Mutating a minibinder against a bacterial YqcC-like protein

The target is a bacterial YqcC-like domain-containing protein: MSGNTRSEKDKQVLAKLAEIEAEMKRIEFWTDDPVKSEVTNFMDAPSFEWWLQCVFLPNARKAARKGEYPEKSQVGLLALRQYDYHTYVEEAQQLLMLLNQFDQLVENS

The starting minibinder is: SSELEKAADEAEEKLNKGELTLKESKEYIKAFMKLVKKKIKELPEEERELYEALLGLLKVKQKMENLTEDQMRFIINMVKQVIAQ

Here is the predicted structure of the unmutated complex.
Amino acid sequence: MSGNTRSEKDKQVLAKLAEIEAEMKRIEFWTDDPVKSEVTNFMDAPSFEWWLQCVFLPNARKAARKGEYPEKSQVGLLALRQYDYHTYVEEAQQLLMLLNQFDQLVENS
Amino acid sequence: SSELEKAADEAEEKLNKGELTLKESKEYIKAFMKLVKKKIKELPEEERELYEALLGLLKVKQKMENLTEDQMRFIINMVKQVIAQ
């Protein structure tokens, strides 16, 4: 019984993460051989895109496979700071929406 | 609650009821932009970054010929998240 609603949420989250990866590849934010680093904090990461690829996506997939989600998810808000209108925004607009949708899926029970 | 919060709540209510047209969505985005600009002027320089990023997003979305329901919900959610910081 405990698996039905959790299983549907997990499936939706994994599908959204696949959409995020595909969009990152489409806009060329993905690197096939990323720099190796032990960093997990976005502030210390080589770039925000590296952090999304190497830290965020693997951790979010791990969480979805366990069905264990944090109460808050704000990667969309973090991306808003990174992709503001004045620096590099237009190519990232779809990615930003997908990240916000991920946050909403995680925070909805 | 601020004028921006009230506008976002009103837009969300209409969106949830399926009562938000493209024209009304554009009008709300213009209203959000006006209120965000007002908020930026009220804030100390060190607190403006997130609102300035939000303004940039709103400018992009205001120029789009079409907005999906998902895009409008995204906009409303971002406005509410920025206010809550």

Every structure and outcome here comes from a computed model of the interface, and none has been checked by experiment.

1. We begin with F74E, made on the starting design, our template until a mutant outranks it. Phe74, in binder helix 4, rests against the target's Leu96, Met97 and Asn100. The mutant ranks far lower. It cannot be placed reliably on the target, probably because a charged carboxylate is a poor substitute for a ring lying on leucine and methionine.

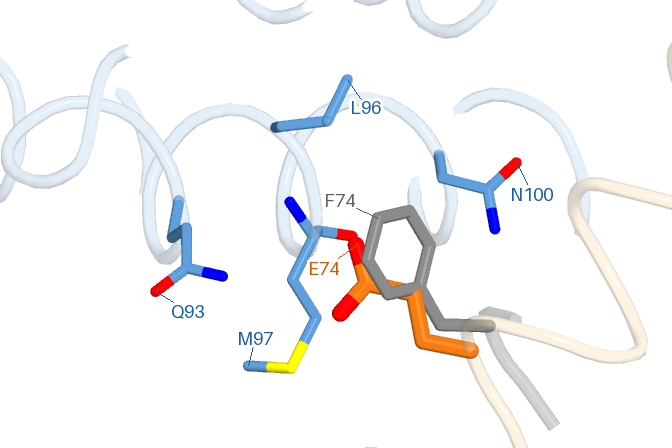
F74E beside target Leu96, Met97 and Asn100, with the old side chain gray, the new one orange and target residues blue. Only one of the repeated predictions is pictured each time, with dashes for its possible hydrogen bonds; the text follows the consensus of the predictions, so the two can differ.

2. E49Y takes us to binder helix 3, where Glu49 forms a salt bridge with target Arg81. The mutation is predicted to be harmless but no improvement, so the template stays. Tyrosine lies against the target's Arg81 and Tyr85, and some surrounding contacts shift. The ring's packing may roughly repay the lost charge pair.

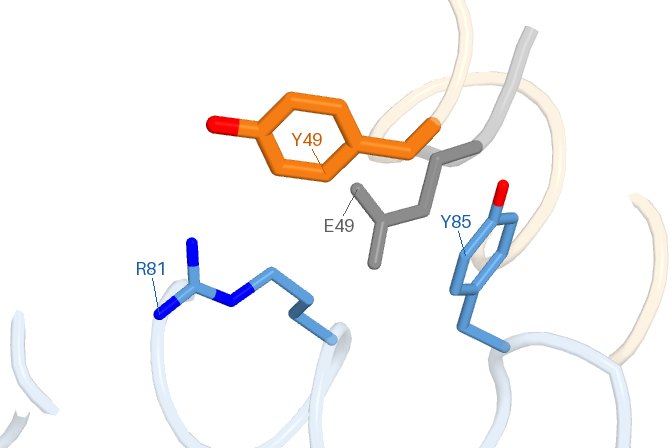
E49Y with target Arg81 and Tyr85.

3. In Q81R we replace a helix 4 glutamine that hydrogen-bonds to target Asn100. This mutant ranks level with the template and is not kept. Arginine bonds to the backbone of target Ser73 and forms a salt bridge with target Glu107, apparently trading one polar arrangement for another of similar worth.

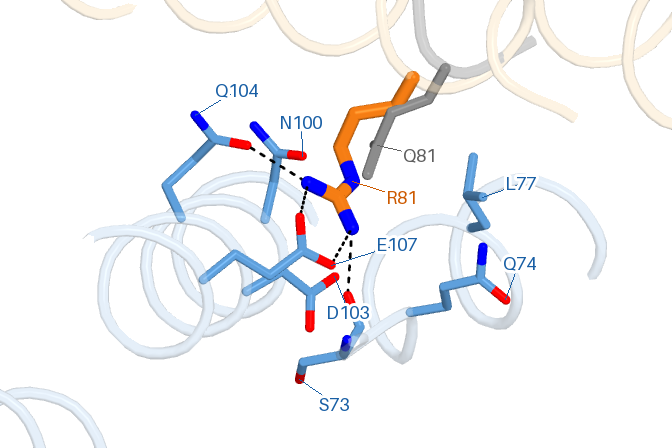
Q81R near target Ser73, Asn100 and Glu107.

4. L54V shortens a helix 3 leucine that only grazes target Leu80. The change is computed to be unfavorable. Valine grazes Leu80 too, while elsewhere the binder gains hydrogen bonds and its Gln85 leaves target Leu77. These contacts offer no clear explanation; perhaps a short, beta-branched side chain supports the helix less well.

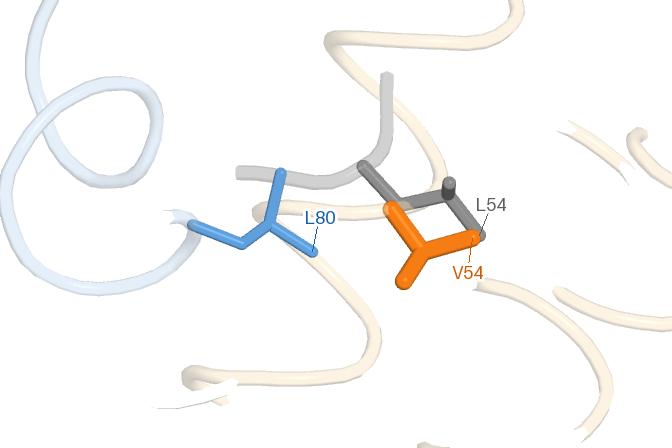
L54V beside target Leu80.

5. N77D puts a charge on helix 4, where Asn77 leans on target Gln104. The ranking hardly moves, and we keep the template. Aspartate hydrogen-bonds to target Asn100 instead, and binder Met78 loses touch with target Leu77. With amides for neighbors, this position seems comfortable with either small polar residue.

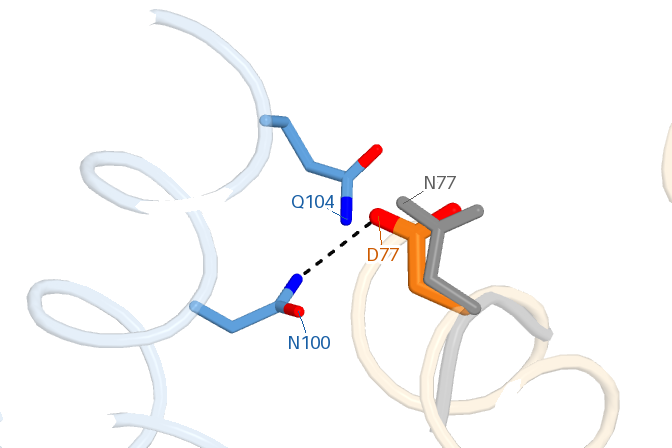
N77D with target Asn100 and Gln104.

6. With A53Y, a large ring replaces the helix 3 methyl group that sits against the target's Leu80 and Asp84. This is predicted to weaken binding severely. No trustworthy arrangement of the complex emerges. The likely reason is space: the helix approaches the target too closely here to accommodate tyrosine.

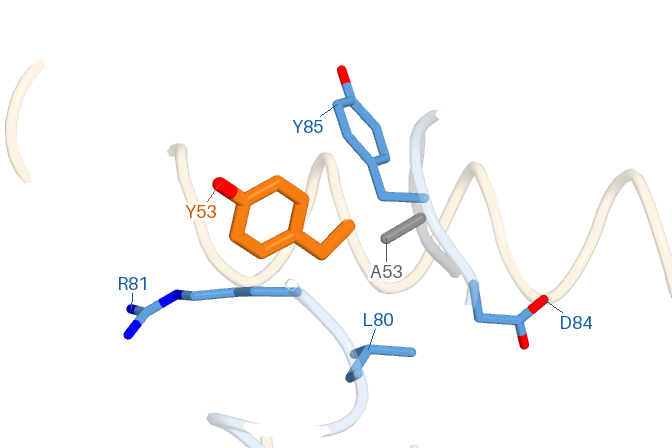
A53Y among target Leu80, Arg81, Asp84 and Tyr85.

7. L54E returns to binder Leu54 and its glancing contact with target Leu80. The mutation is predicted to be very harmful, and the model finds no dependable binding position. So slight a contact hardly accounts for that. More plausibly, glutamate brings a charge into nonpolar packing that supports the binding face.

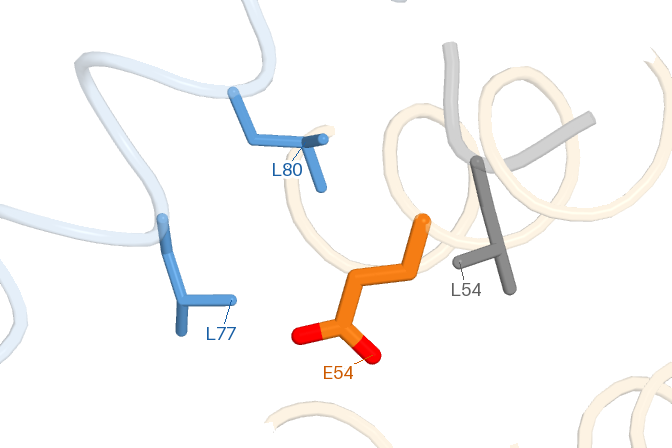
L54E near target Leu77 and Leu80.

8. M78S trims a helix 4 methionine that spans the target's Leu77, Leu80 and Asn100. The mutant ranks lower. Serine only brushes Asn100 and reaches neither leucine. New contacts elsewhere, with target Tyr85 and Asp103, apparently cannot make up for leaving that hydrophobic surface less covered.

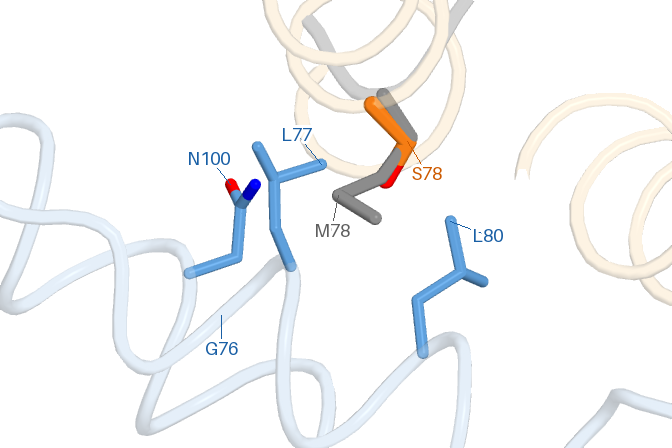
M78S facing target Leu77, Leu80 and Asn100.

9. Now L54M puts methionine in place of binder Leu54, at the fringe of target Leu80. It is computed to be neutral, and the template is unchanged. The contact remains marginal. Taken with valine and glutamate, this suggests the position needs a fairly long, nonpolar, helix-friendly residue, perhaps for the binder's own fold.

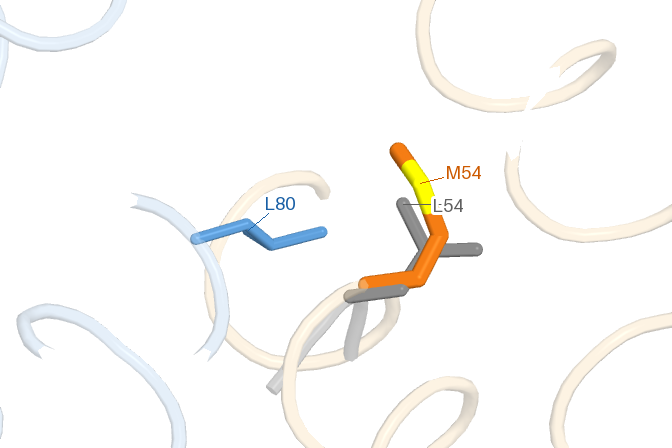
L54M beside target Leu80.

10. D70E lengthens an acidic side chain in helix 4, where Asp70 scarcely reaches the target's Met97 and Gln101. The mutant ranks higher and becomes the template. Glu70 settles against both residues and hydrogen-bonds to Gln101, although binder Met78 loses its contact with target Leu77. The charge is the same, so the gain probably comes from the reach of one extra methylene.

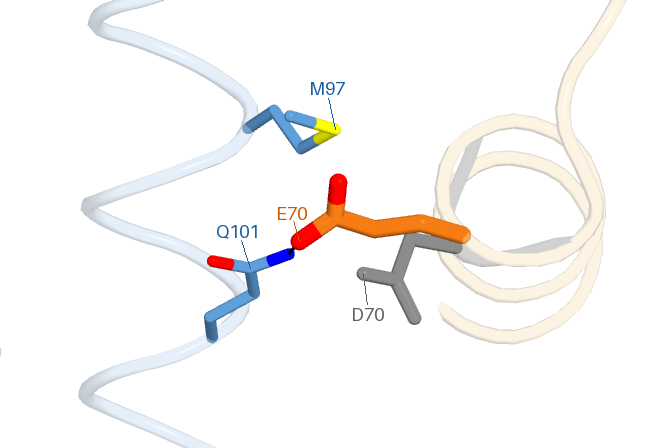
D70E with target Met97 and Gln101.

11. On that template, R48S removes a helix 3 arginine that has no lasting contact with the target. The mutation is predicted to be helpful, and we carry it forward. Serine makes no steady contact either, but binder Glu49, Glu52 and Ala53 now meet target Tyr85, while binder Lys59 leaves it. The effect looks indirect, possibly a change in how the helix and that ring fit together.

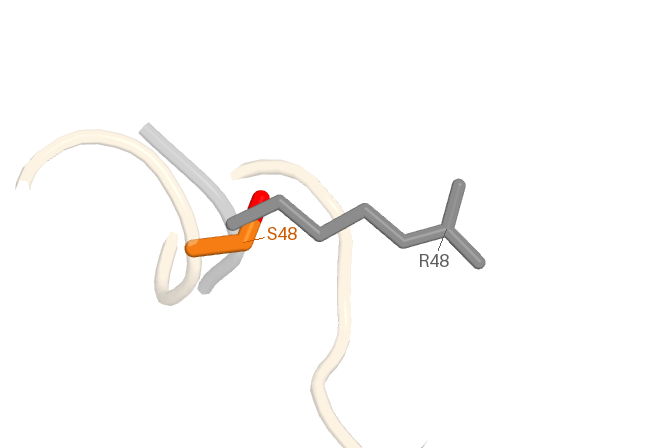
R48S, with no target residue near enough to draw.

12. E52D shortens one of those helix 3 residues, Glu52, which lies along target Tyr85. This is predicted to weaken binding. Aspartate keeps the charge but only skims the ring, suggesting that glutamate's extra length is what provides useful packing here.

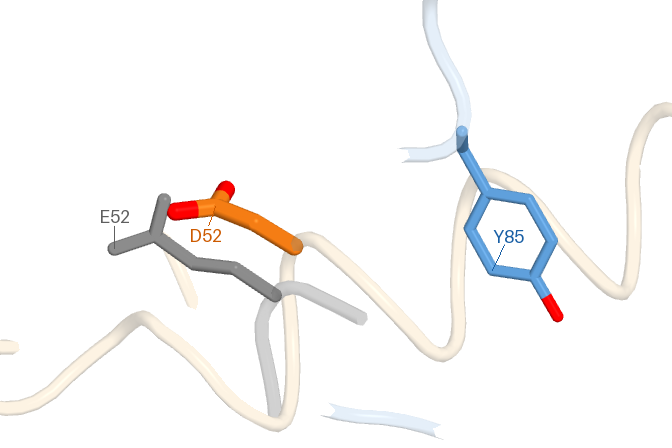
E52D beside target Tyr85.

13. Next comes L57R, in helix 3, where Leu57 makes a hydrophobic contact with target Leu80. The result is computed to be highly unfavorable. We get no reliable complex to inspect, but a long, charged side chain would presumably be hard to bury where two leucines had met.

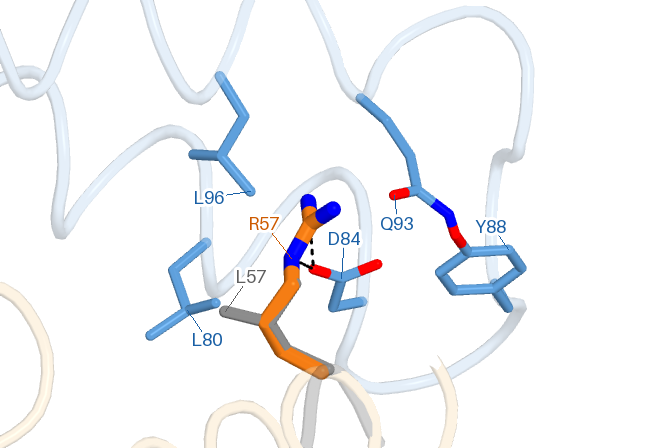
L57R among target Leu80, Asp84, Tyr88, Gln93 and Leu96.

14. Farther along helix 3, V60M changes a valine that touches target Tyr88. Predicted binding is essentially unchanged, so valine stays. Methionine rests on the same ring and finds no additional partner. Either nonpolar side chain seems adequate for this contact.

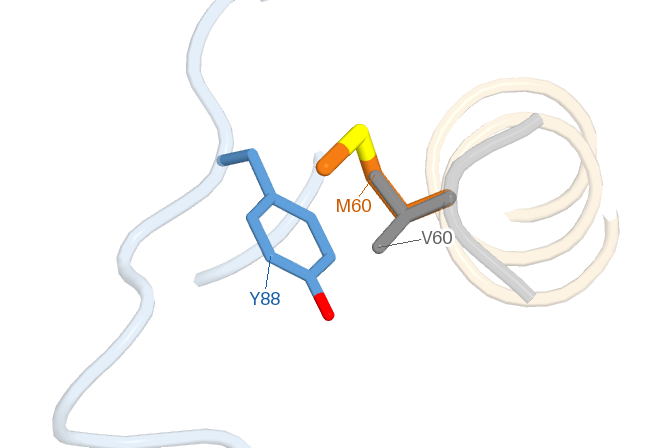
V60M beside target Tyr88.

15. F74Y adds a hydroxyl to binder Phe74, whose ring covers the target's Leu96, Met97 and Asn100. The mutant ranks far lower than the template. Tyrosine touches the same residues, while binder Gln81 loses a hydrogen bond to target Asp103. The contacts do not explain so large a drop; one possibility is that the hydroxyl is buried without a partner.

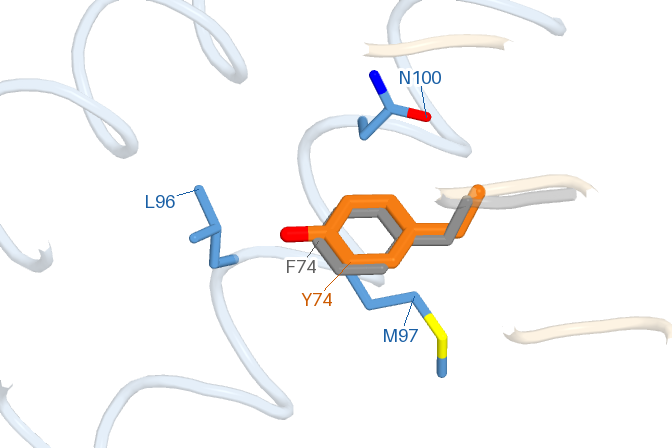
F74Y with target Leu96, Met97 and Asn100.

16. L50Y enlarges Leu50 in helix 3, which in the current template leans against target Arg81. The mutation is predicted to be harmless, with no gain to carry forward. Tyrosine contacts both Arg81 and Leu77 of the target, while binder Gln85 lets go of Leu77. There appears to be room for a ring, but little benefit from it.

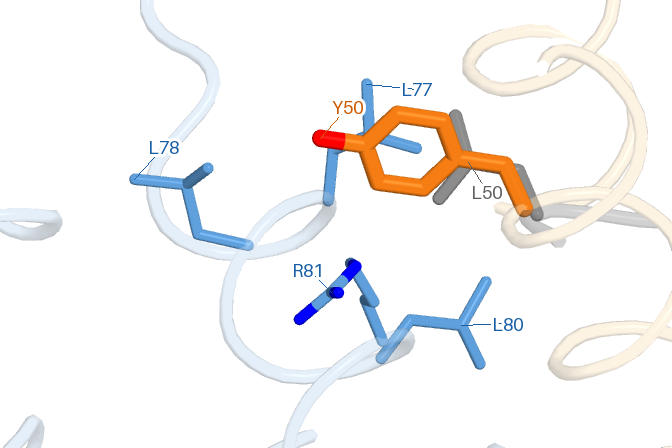
L50Y near target Leu77, Leu80 and Arg81.

17. L50P swaps the same binder leucine, next to target Arg81, for proline. This is predicted to weaken binding greatly. Proline makes only faint contact with the target's Leu77, Leu80 and Arg81, and binder Gln81 loses its bond to target Asn100. Lacking a backbone amide hydrogen, proline probably distorts a helix that accepts both leucine and tyrosine.

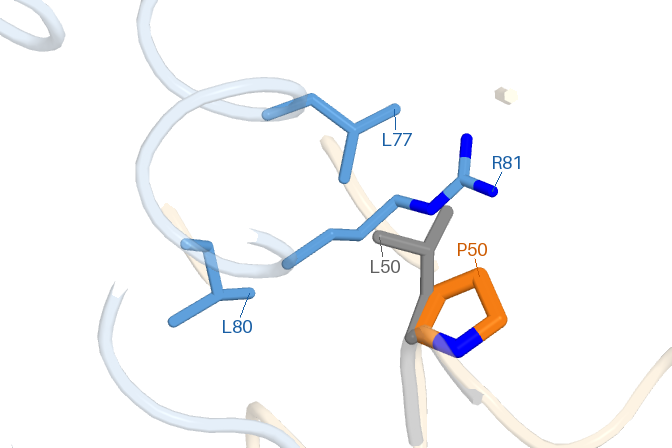
L50P near target Leu77, Leu80 and Arg81.

18. Q81A cuts back Gln81 in helix 4, which now touches target Leu77 and hydrogen-bonds to the target's Asn100, Asp103 and Ser73 backbone. The change is computed to be favorable, making this mutant the template. Alanine keeps only the Leu77 contact. Binder Met78 gains target Leu96, and the backbone of binder Ala84 bonds to target Lys72, while binder Leu50 and Gln85 lose target Arg81 and Leu77, respectively. Perhaps the polar bonds of glutamine or arginine barely repay the cost of shedding water, while alanine favors the helix and lets it settle.

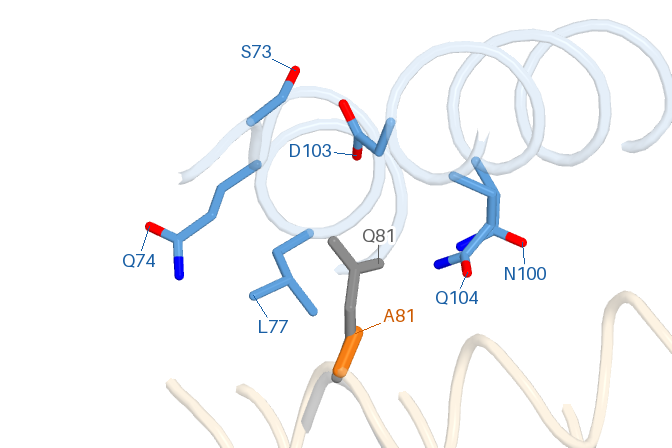
Q81A among target Ser73, Leu77, Asn100 and Asp103.

19. F74K places lysine where binder Phe74 meets the target's Leu96, Met97 and Asn100. The mutation is predicted to be severely harmful, leaving no credible bound arrangement. Since both charges and tyrosine fare badly, this patch most likely prefers a wholly nonpolar side chain.

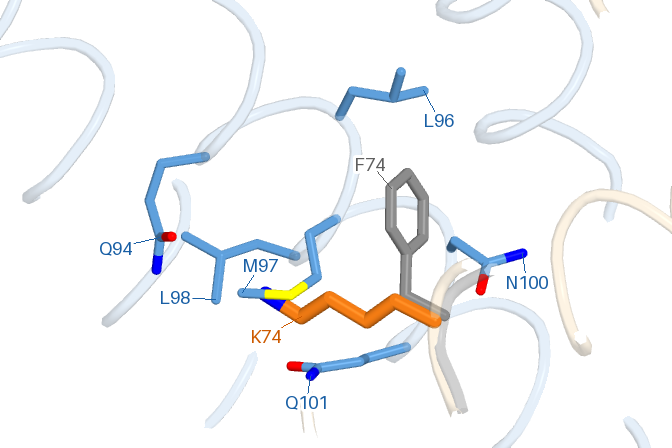
F74K overlaid on the template's pose, near target Leu96, Met97 and Asn100.

The best design combines R48S, D70E and Q81A, and ranks far higher than the start: SSELEKAADEAEEKLNKGELTLKESKEYIKAFMKLVKKKIKELPEEESELYEALLGLLKVKQKMENLTEEQMRFIINMVKAVIAQ

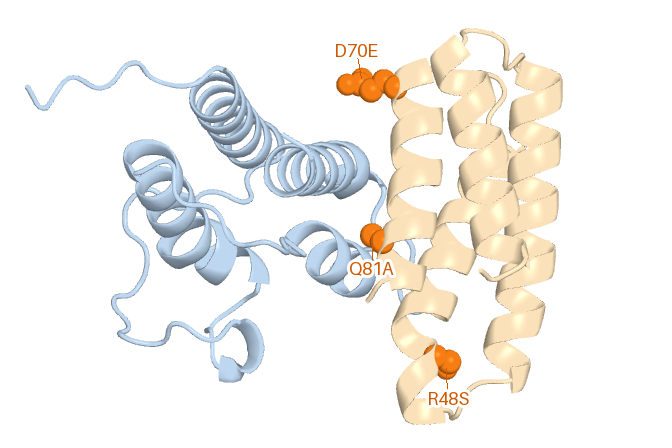
The final complex, with the target pale blue, the binder pale orange and the mutated side chains as orange spheres.

So what does this target want? The predictions favor two helices covering its Leu77, Leu80, Leu96 and Met97 with well-fitted nonpolar side chains. On the binder, that means phenylalanine at 74, leucine at 57, methionine at 78 and small alanines at 53 and 81, backed by leucine or methionine at 54.

Around that center, they favor glutamate over aspartate at binder positions 52 and 70, reaching target Tyr85 and Gln101, respectively, and serine over arginine at 48. Binder positions 49, 50, 60 and 77 each tolerate an alternative without gaining from it.

They argue against charge at binder positions 54, 57 and 74, a ring hydroxyl at 74, bulk at 53, a small polar residue at 78 and proline at 50. And as position 81 shows, a side chain that makes more hydrogen bonds does not necessarily give better predicted binding.